Mutating a helical minibinder against a fructose transporter IIB subunit

The starting design is an 84-residue minibinder that lays its third and fourth helices against the IIB subunit of a PTS fructose transporter from Bacillaceae. All structures and changes in binding here are predictions, not measurements.

Target sequence: MKQFKVLSICGSGTVTSTMVAEKVKEEMALRGISLTTNTGKPTEALSLAQTGQYDVVVHTSPLPEGDYGIPRISSISCLTGIGEEEFFDEVEETLKSLS

Starting binder: SPMSKEELEEKFKKMIDRVAKNGNKEKIKKAIEKFLDDVDEEENGEEILEEIFEENWDEIEEKFDDEMLEMFIKIFREVRRERR

In silico complex, binder last:
Amino acid sequence: MKQFKVLSICGSGTVTSTMVAEKVKEEMALRGISLTTNTGKPTEALSLAQTGQYDVVVHTSPLPEGDYGIPRISSISCLTGIGEEEFFDEVEETLKSLS
Amino acid sequence: SPMSKEELEEKFKKMIDRVAKNGNKEKIKKAIEKFLDDVDEEENGEEILEEIFEENWDEIEEKFDDEMLEMFIKIFREVRRERR
Repeated sequence: MKQFKVLSICGSGTVTSTMVAEKVKEEMALRGISLTTNTGKPTEALSLAQTGQYDVVVHTSPLPEGDYGIPRISSISCLTGIGEEEFFDEVEETLKSLS
Repeated sequence: SPMSKEELEEKFKKMIDRVAKNGNKEKIKKAIEKFLDDVDEEENGEEILEEIFEENWDEIEEKFDDEMLEMFIKIFREVRRERR
């Protein structure tokens, strides 16, 4: 069984990125997908992605340009509640494509 | 009398500033309800709301302390759920 690694990015503090990470972990578990999460800032997102430690980035902040090597998915839906199911569908589809 | 995205964005920013100065649960809820009344009057209100959040959330995170940020998100989602 593969356990995926998700990087959650927000602009400042850790409240937003932590809340998003928790929502993703909980929802993916309900869909039978095991994952762990870390949080980070936009300024470190490219370098963290390039470590090869993560399978996907979810973000509420604009990300710097660069070659991340992994998919990046906006998580604004977790704040607004709009299109949240579609967001989780995209995360699920992305993670399943890696296995 | 439809409102443009820019007009709604200006109202949103004013709401955030007011909440940051003097926010408790009841004032936050009333402010969000008033703002969403304006959003819900627009044909593409949900799309505009998503754009406003995408363009402004980093600034909001700087203006709110952690407790206020959690409270705002929770109440915002609660009010939206009640309107479905």

At one end of the interface, binder Glu46, Leu49, Glu50, Phe53 and Glu54 on helix 3 cover a largely nonpolar patch formed by target Ile76, Leu79, Thr80 and Ile82. Further along, binder Trp57, Asp58 and Glu61 hydrogen bond to a more polar site around target Gly11, Ser12, Thr16 and Ser61. Helix 4 rests on target Val15, Met19 and the nonpolar patch, and its Arg77 forms a salt bridge with target Glu84. Each mutant changes the binder and is compared with the template, meaning the best design so far.

Ile73Leu, on helix 4, ranks lower than the starting design. Either side chain lies against target Met19 and Leu79, so the contacts don't explain the difference. Leucine branches one carbon further from the backbone and may simply fit this spot less well.

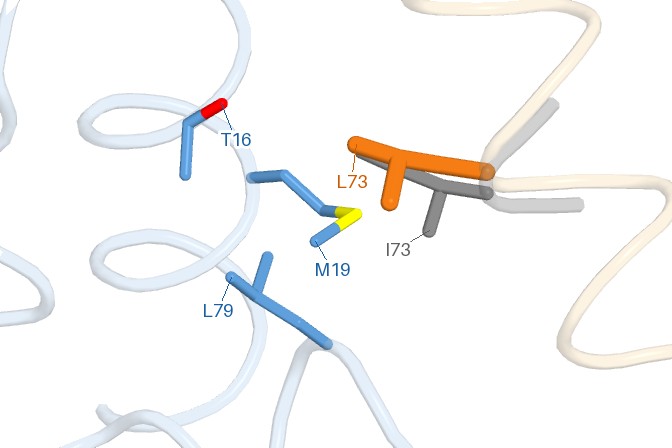
Ile73Leu, with the old side chain in gray, the new one in orange, and target Thr16, Met19 and Leu79 in blue. These views use one predicted model apiece and draw its polar contacts as dashes; a bond that most other predictions lack is treated as absent in the text.

Glu54Asp, on helix 3, is predicted to bind more weakly. Glutamate rests against target Ile76, whereas aspartate, one methylene shorter, hardly reaches it. Since the charge is unchanged, the likely cost is the lost reach.

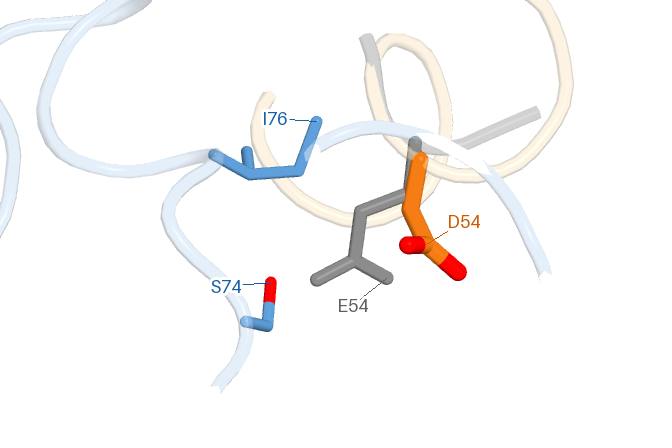
Glu54Asp beside target Ser74 and Ile76.

Leu49Arg ranks far lower. This helix 3 leucine sits against target Ile82, and with arginine in its place the binder cannot be positioned reliably, so there are no new contacts to interpret. A charged group plausibly makes a poor neighbor for that hydrocarbon side chain.

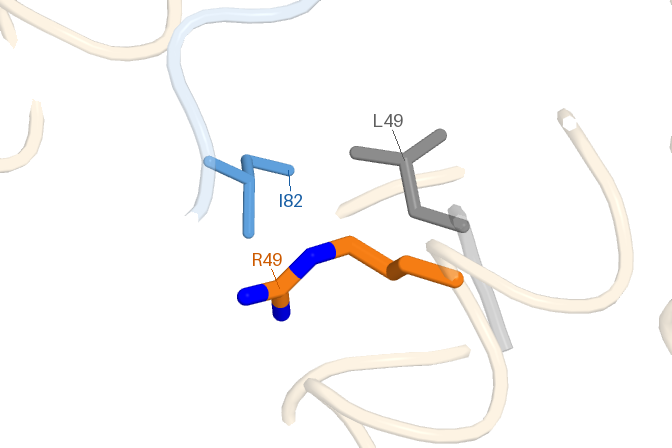
Leu49Arg shown with target Ile82.

Glu50Asp is computed to be unfavorable. The glutamate hydrogen bonds to target Thr80 and lies across both Thr80 and Ile82, while aspartate only grazes target Ile76 and Thr80. Shortening the side chain seems to give up the polar contact and the packing together.

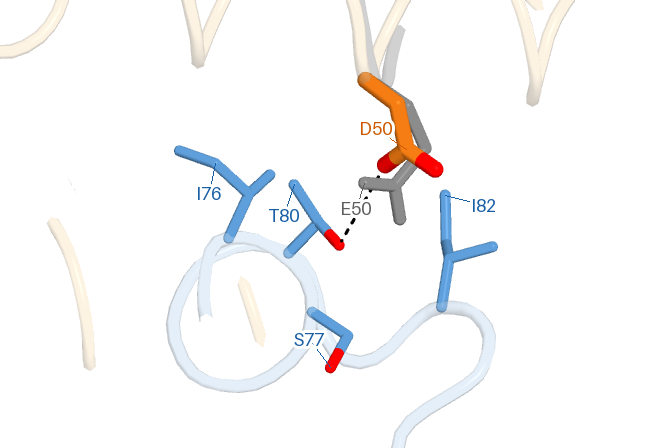
Glu50Asp with target Ile76, Ser77, Thr80 and Ile82.

With Glu46Gly, the ranking is essentially unchanged. Most of this position's contact with target Ile82 goes, but binder Phe53 shifts from target Leu79 onto Ile82. Binder Trp57 picks up target Thr60 and Ile76, while the hydrogen bonds from Trp57 to target Thr16 and from binder Asp58 to target Ser61 disappear. The gains and losses may roughly cancel, and the template keeps Glu46.

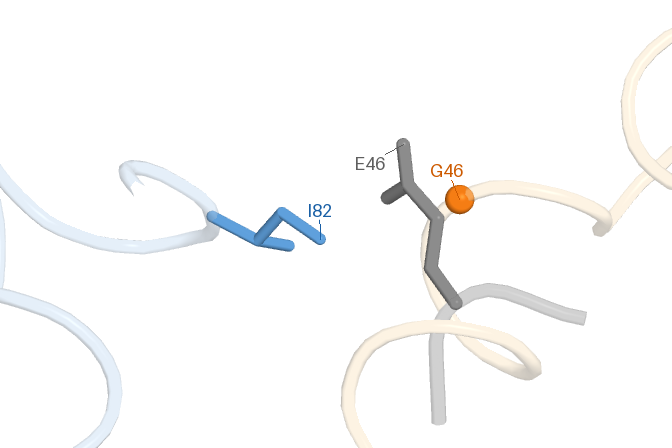
Glu46Gly next to target Ile82.

Glu62His ranks lower. Both residues merely brush target Ser12 from helix 3, and the mutant even adds a hydrogen bond from binder Asp58 to the backbone of target Gly11. The contacts offer no clear reason for the drop.

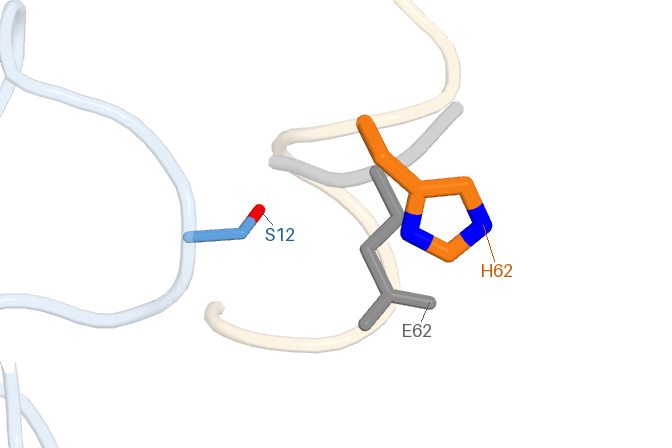
Glu62His near target Ser12.

For Asp58Gln, the prediction is weaker binding. Aspartate sits against target Ser61 and hydrogen bonds to it, whereas the longer, neutral glutamine lies on target Gly11 instead. The short carboxylate appears better matched to the serine, and touching the glycine probably does not make up for that bond.

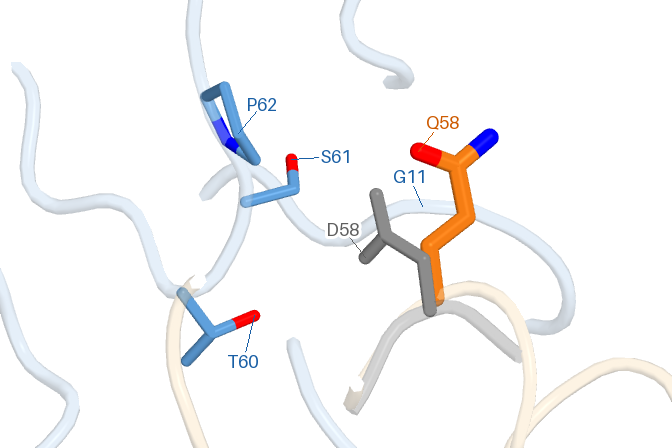
Asp58Gln among target Gly11, Thr60, Ser61 and Pro62.

Leu49Tyr is computed to be strongly unfavorable. Tyrosine keeps the contact with target Ile82 and reaches Thr80 too, and binder Glu50 and Trp57 gain packing against target Ile76 and Thr16, respectively. However, binder Phe53 leaves target Leu79 and binder Leu69 leaves target Val15. The bulky ring may disturb how the helices sit. Together with the arginine result, this suggests that position 49 suits a compact nonpolar side chain.

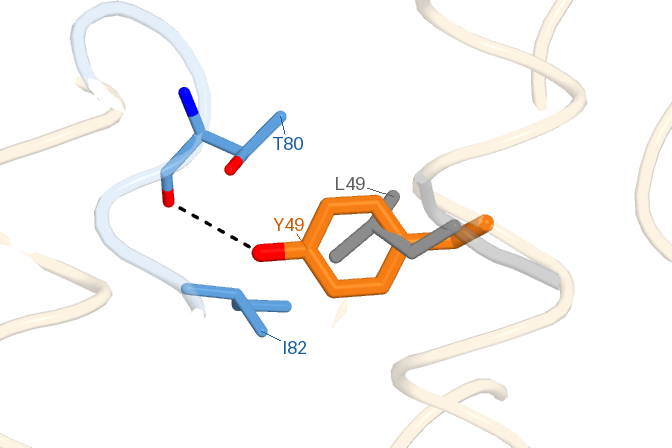
Leu49Tyr with target Thr80 and Ile82.

Trp57Gln is predicted to bind much more weakly. Tryptophan bridges the polar site and the nonpolar patch, hydrogen bonding to target Thr16 while leaning on Leu79. Glutamine turns to target Thr60 and Ser61, bonding to the threonine's side chain and backbone. Binder Asp58 and Glu61 gain bonds to the target loop around Ser12, but Asp58 loses its bond to target Ser61 and binder Glu50 comes off target Ile82. New hydrogen bonds, which must compete with water, apparently cannot replace the large nonpolar ring.

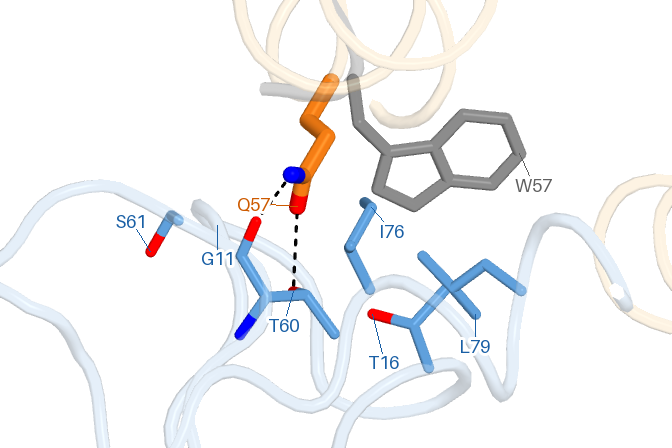
Trp57Gln amid target Gly11, Thr16, Thr60, Ser61, Ile76 and Leu79.

Glu50Leu ranks about level with the template and is not kept. Leucine holds on to target Ile82 but gives up the bond and packing with Thr80. Binder Phe53 moves from target Leu79 to Ile82, which binder Glu46 leaves, and binder Trp57 trades its bond to target Thr16 for contact with Thr60 and Ile76. Unlike aspartate, leucine may preserve enough nonpolar contact to offset the missing bond.

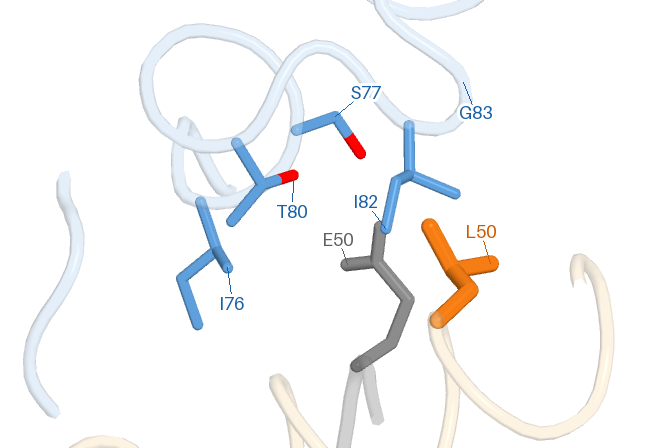
Glu50Leu with target Ile76, Ser77, Thr80, Ile82 and Gly83.

Glu61Gln ranks lower. The glutamate tucks against target Cys10 and hydrogen bonds to Thr16 and the backbone of Gly11 and Ser12, while glutamine only skims the area. Binder Trp57 gains target Ile76 but loses its bond to Thr16, and binder Phe53 and Leu69 lose some packing. Backbone NH groups in a loop often cradle an anion, so a neutral amide is probably a poor substitute despite its similar size.

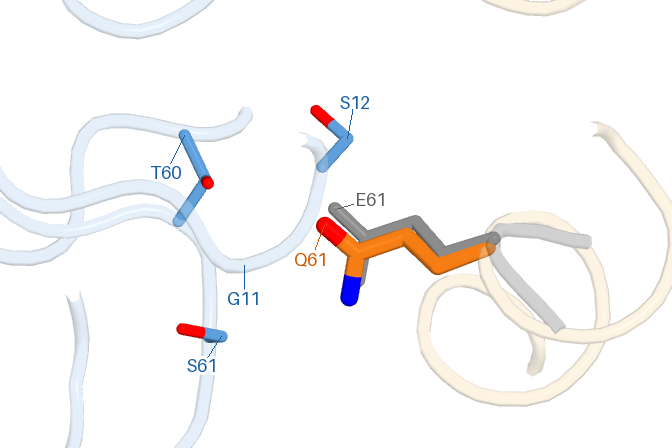
Glu61Gln, with the old binder laid onto the new pose, near target Gly11, Ser12, Thr60 and Ser61.

Glu51Leu ranks higher and becomes the new template. Neither residue at this helix 3 position makes a lasting contact with the target, so the interface gives no direct explanation. Leucine favors helices, and removing a charge from this acidic stretch might steady the binder, but that is conjecture.

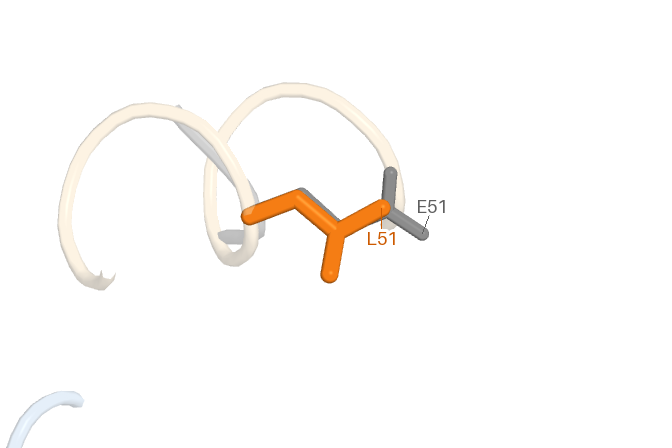
Glu51Leu, with no target residue close enough to be drawn.

Glu50Asn, made on the Glu51Leu template, is predicted to bind more tightly. In this background, binder Glu50 only rests against target Ile82. Asparagine keeps that contact, adds target Ile76, and hydrogen bonds to Thr80 and the Ile82 backbone. Binder Arg80 also gains a bond to the backbone of target Thr80. The similarly sized aspartate ranked lower on the earlier template, so the benefit probably comes from the amide, which can donate hydrogen bonds as well as accept them. The template is now Glu51Leu+Glu50Asn.

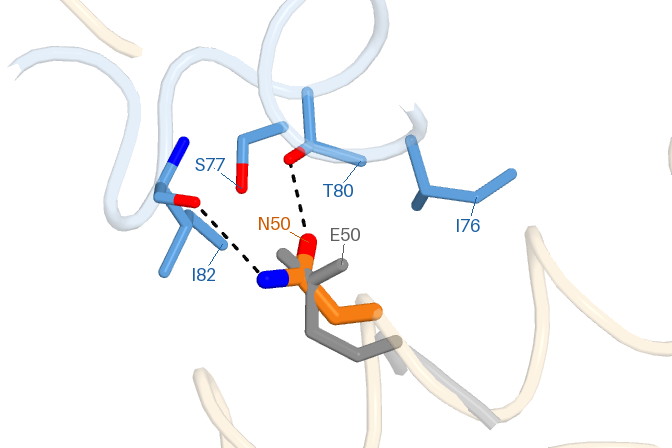
Glu50Asn with target Ile76, Ser77, Thr80 and Ile82.

Glu54Thr is computed to be unfavorable. Like aspartate, threonine scarcely reaches target Ile76. Binder Asn50 also loses its contact with that residue and its bonds to target Thr80 and Ile82, and extra packing by binder Phe53 and Trp57 does not seem to compensate. Both replacements at position 54 point to a need for length.

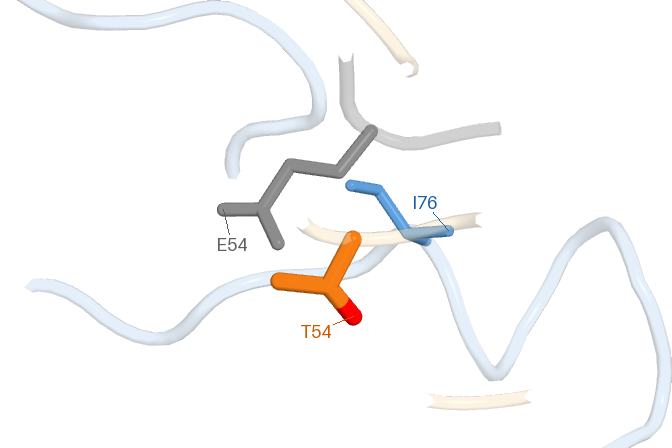
Glu54Thr beside target Ile76.

Arg80Gln, on helix 4, makes little difference to the ranking. Glutamine still lies against target Ile82 but drops the bond to the backbone of target Thr80, while binder Arg77 comes into contact with target Lys23. That backbone bond therefore looks dispensable, though the template keeps its arginine.

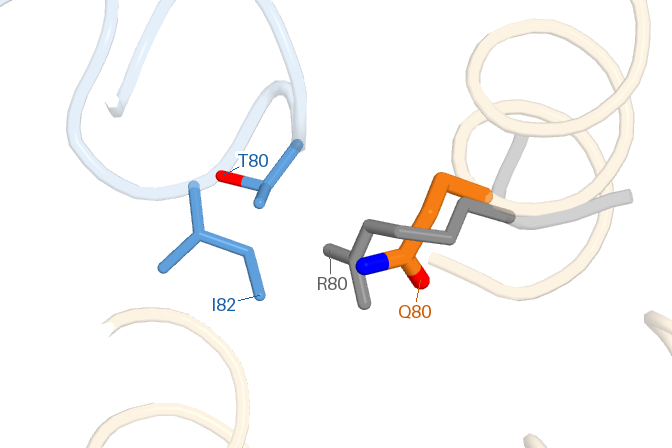
Arg80Gln near target Thr80 and Ile82.

Weaker binding is predicted for Glu61Ile. Isoleucine touches target Gly11 and Ser12, but its side chain can form none of the glutamate's hydrogen bonds. Binder Trp57 switches its bond from target Thr16 to Thr60 while packing against both, and binder Asp58 loses its bond to target Ser61. As with glutamine, the likeliest cause is the missing carboxylate.

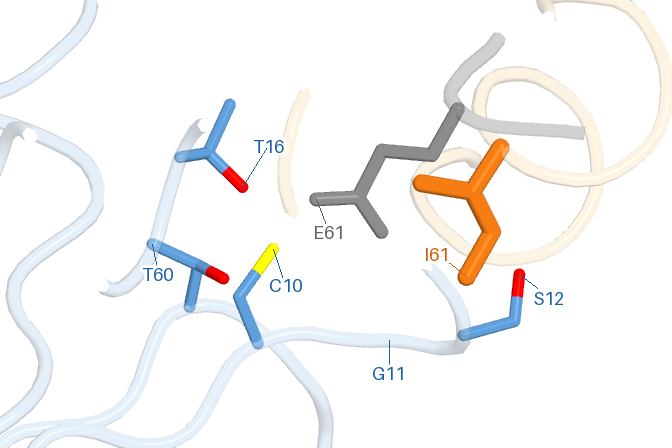
Glu61Ile with target Cys10, Gly11, Ser12, Thr16 and Thr60.

Trp57Met ranks lower than the template. Methionine keeps target Leu79 and adds Ile76, but the bond to Thr16 is gone. Binder Glu54 gains contacts with target Ser61, Pro62 and Ser74, while binder Phe53 leaves target Leu79 and binder Arg80 loses its backbone bond. Staying nonpolar may be why this drop is milder than glutamine's. Since Glu46Gly and Glu50Leu lose the same Thr16 bond without a penalty, the ring's size and shape may matter more than that bond.

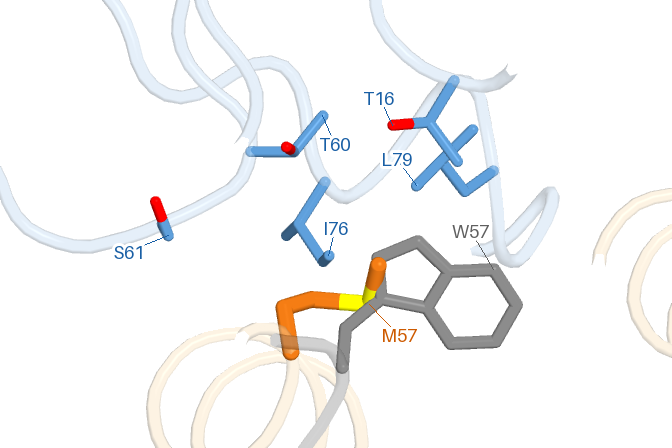
Trp57Met amid target Thr16, Thr60, Ser61, Ile76 and Leu79.

The best design overall is Glu51Leu+Glu50Asn, which ranks higher than the start and has a confidently predicted interface.

Final binder: SPMSKEELEEKFKKMIDRVAKNGNKEKIKKAIEKFLDDVDEEENGEEILNLIFEENWDEIEEKFDDEMLEMFIKIFREVRRERR

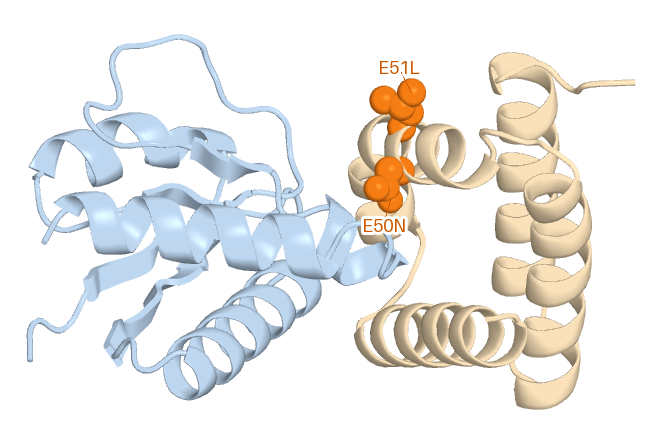
The whole final complex, with the target in pale blue, the binder in pale orange, and binder Asn50 and Leu51 as orange spheres.

For this target, the predictions favor a binder that covers the nonpolar patch with well-fitted side chains: a compact leucine at 49 against target Ile82, a residue as long as glutamate at 54 to reach target Ile76, and tryptophan at 57 between target Leu79 and Thr16. They favor an amide at binder position 50 to bond with target Thr80 and the Ile82 backbone, and carboxylates at the polar site, with binder Asp58 on target Ser61 and binder Glu61 on the backbone of target Gly11 and Ser12. Binder Leu51, Glu62 and Ile73 are also preferred over the alternatives tried, for reasons the contacts leave open. Binder Phe53, Phe76 and Arg77 sit in the interface but are untested, while positions 46 and 80 each tolerate the one change made.

The predictions argue against arginine or tyrosine at 49, aspartate at 50, shorter side chains at 54, giving up the ring at 57, and neutral replacements for the acids at 58 and 61.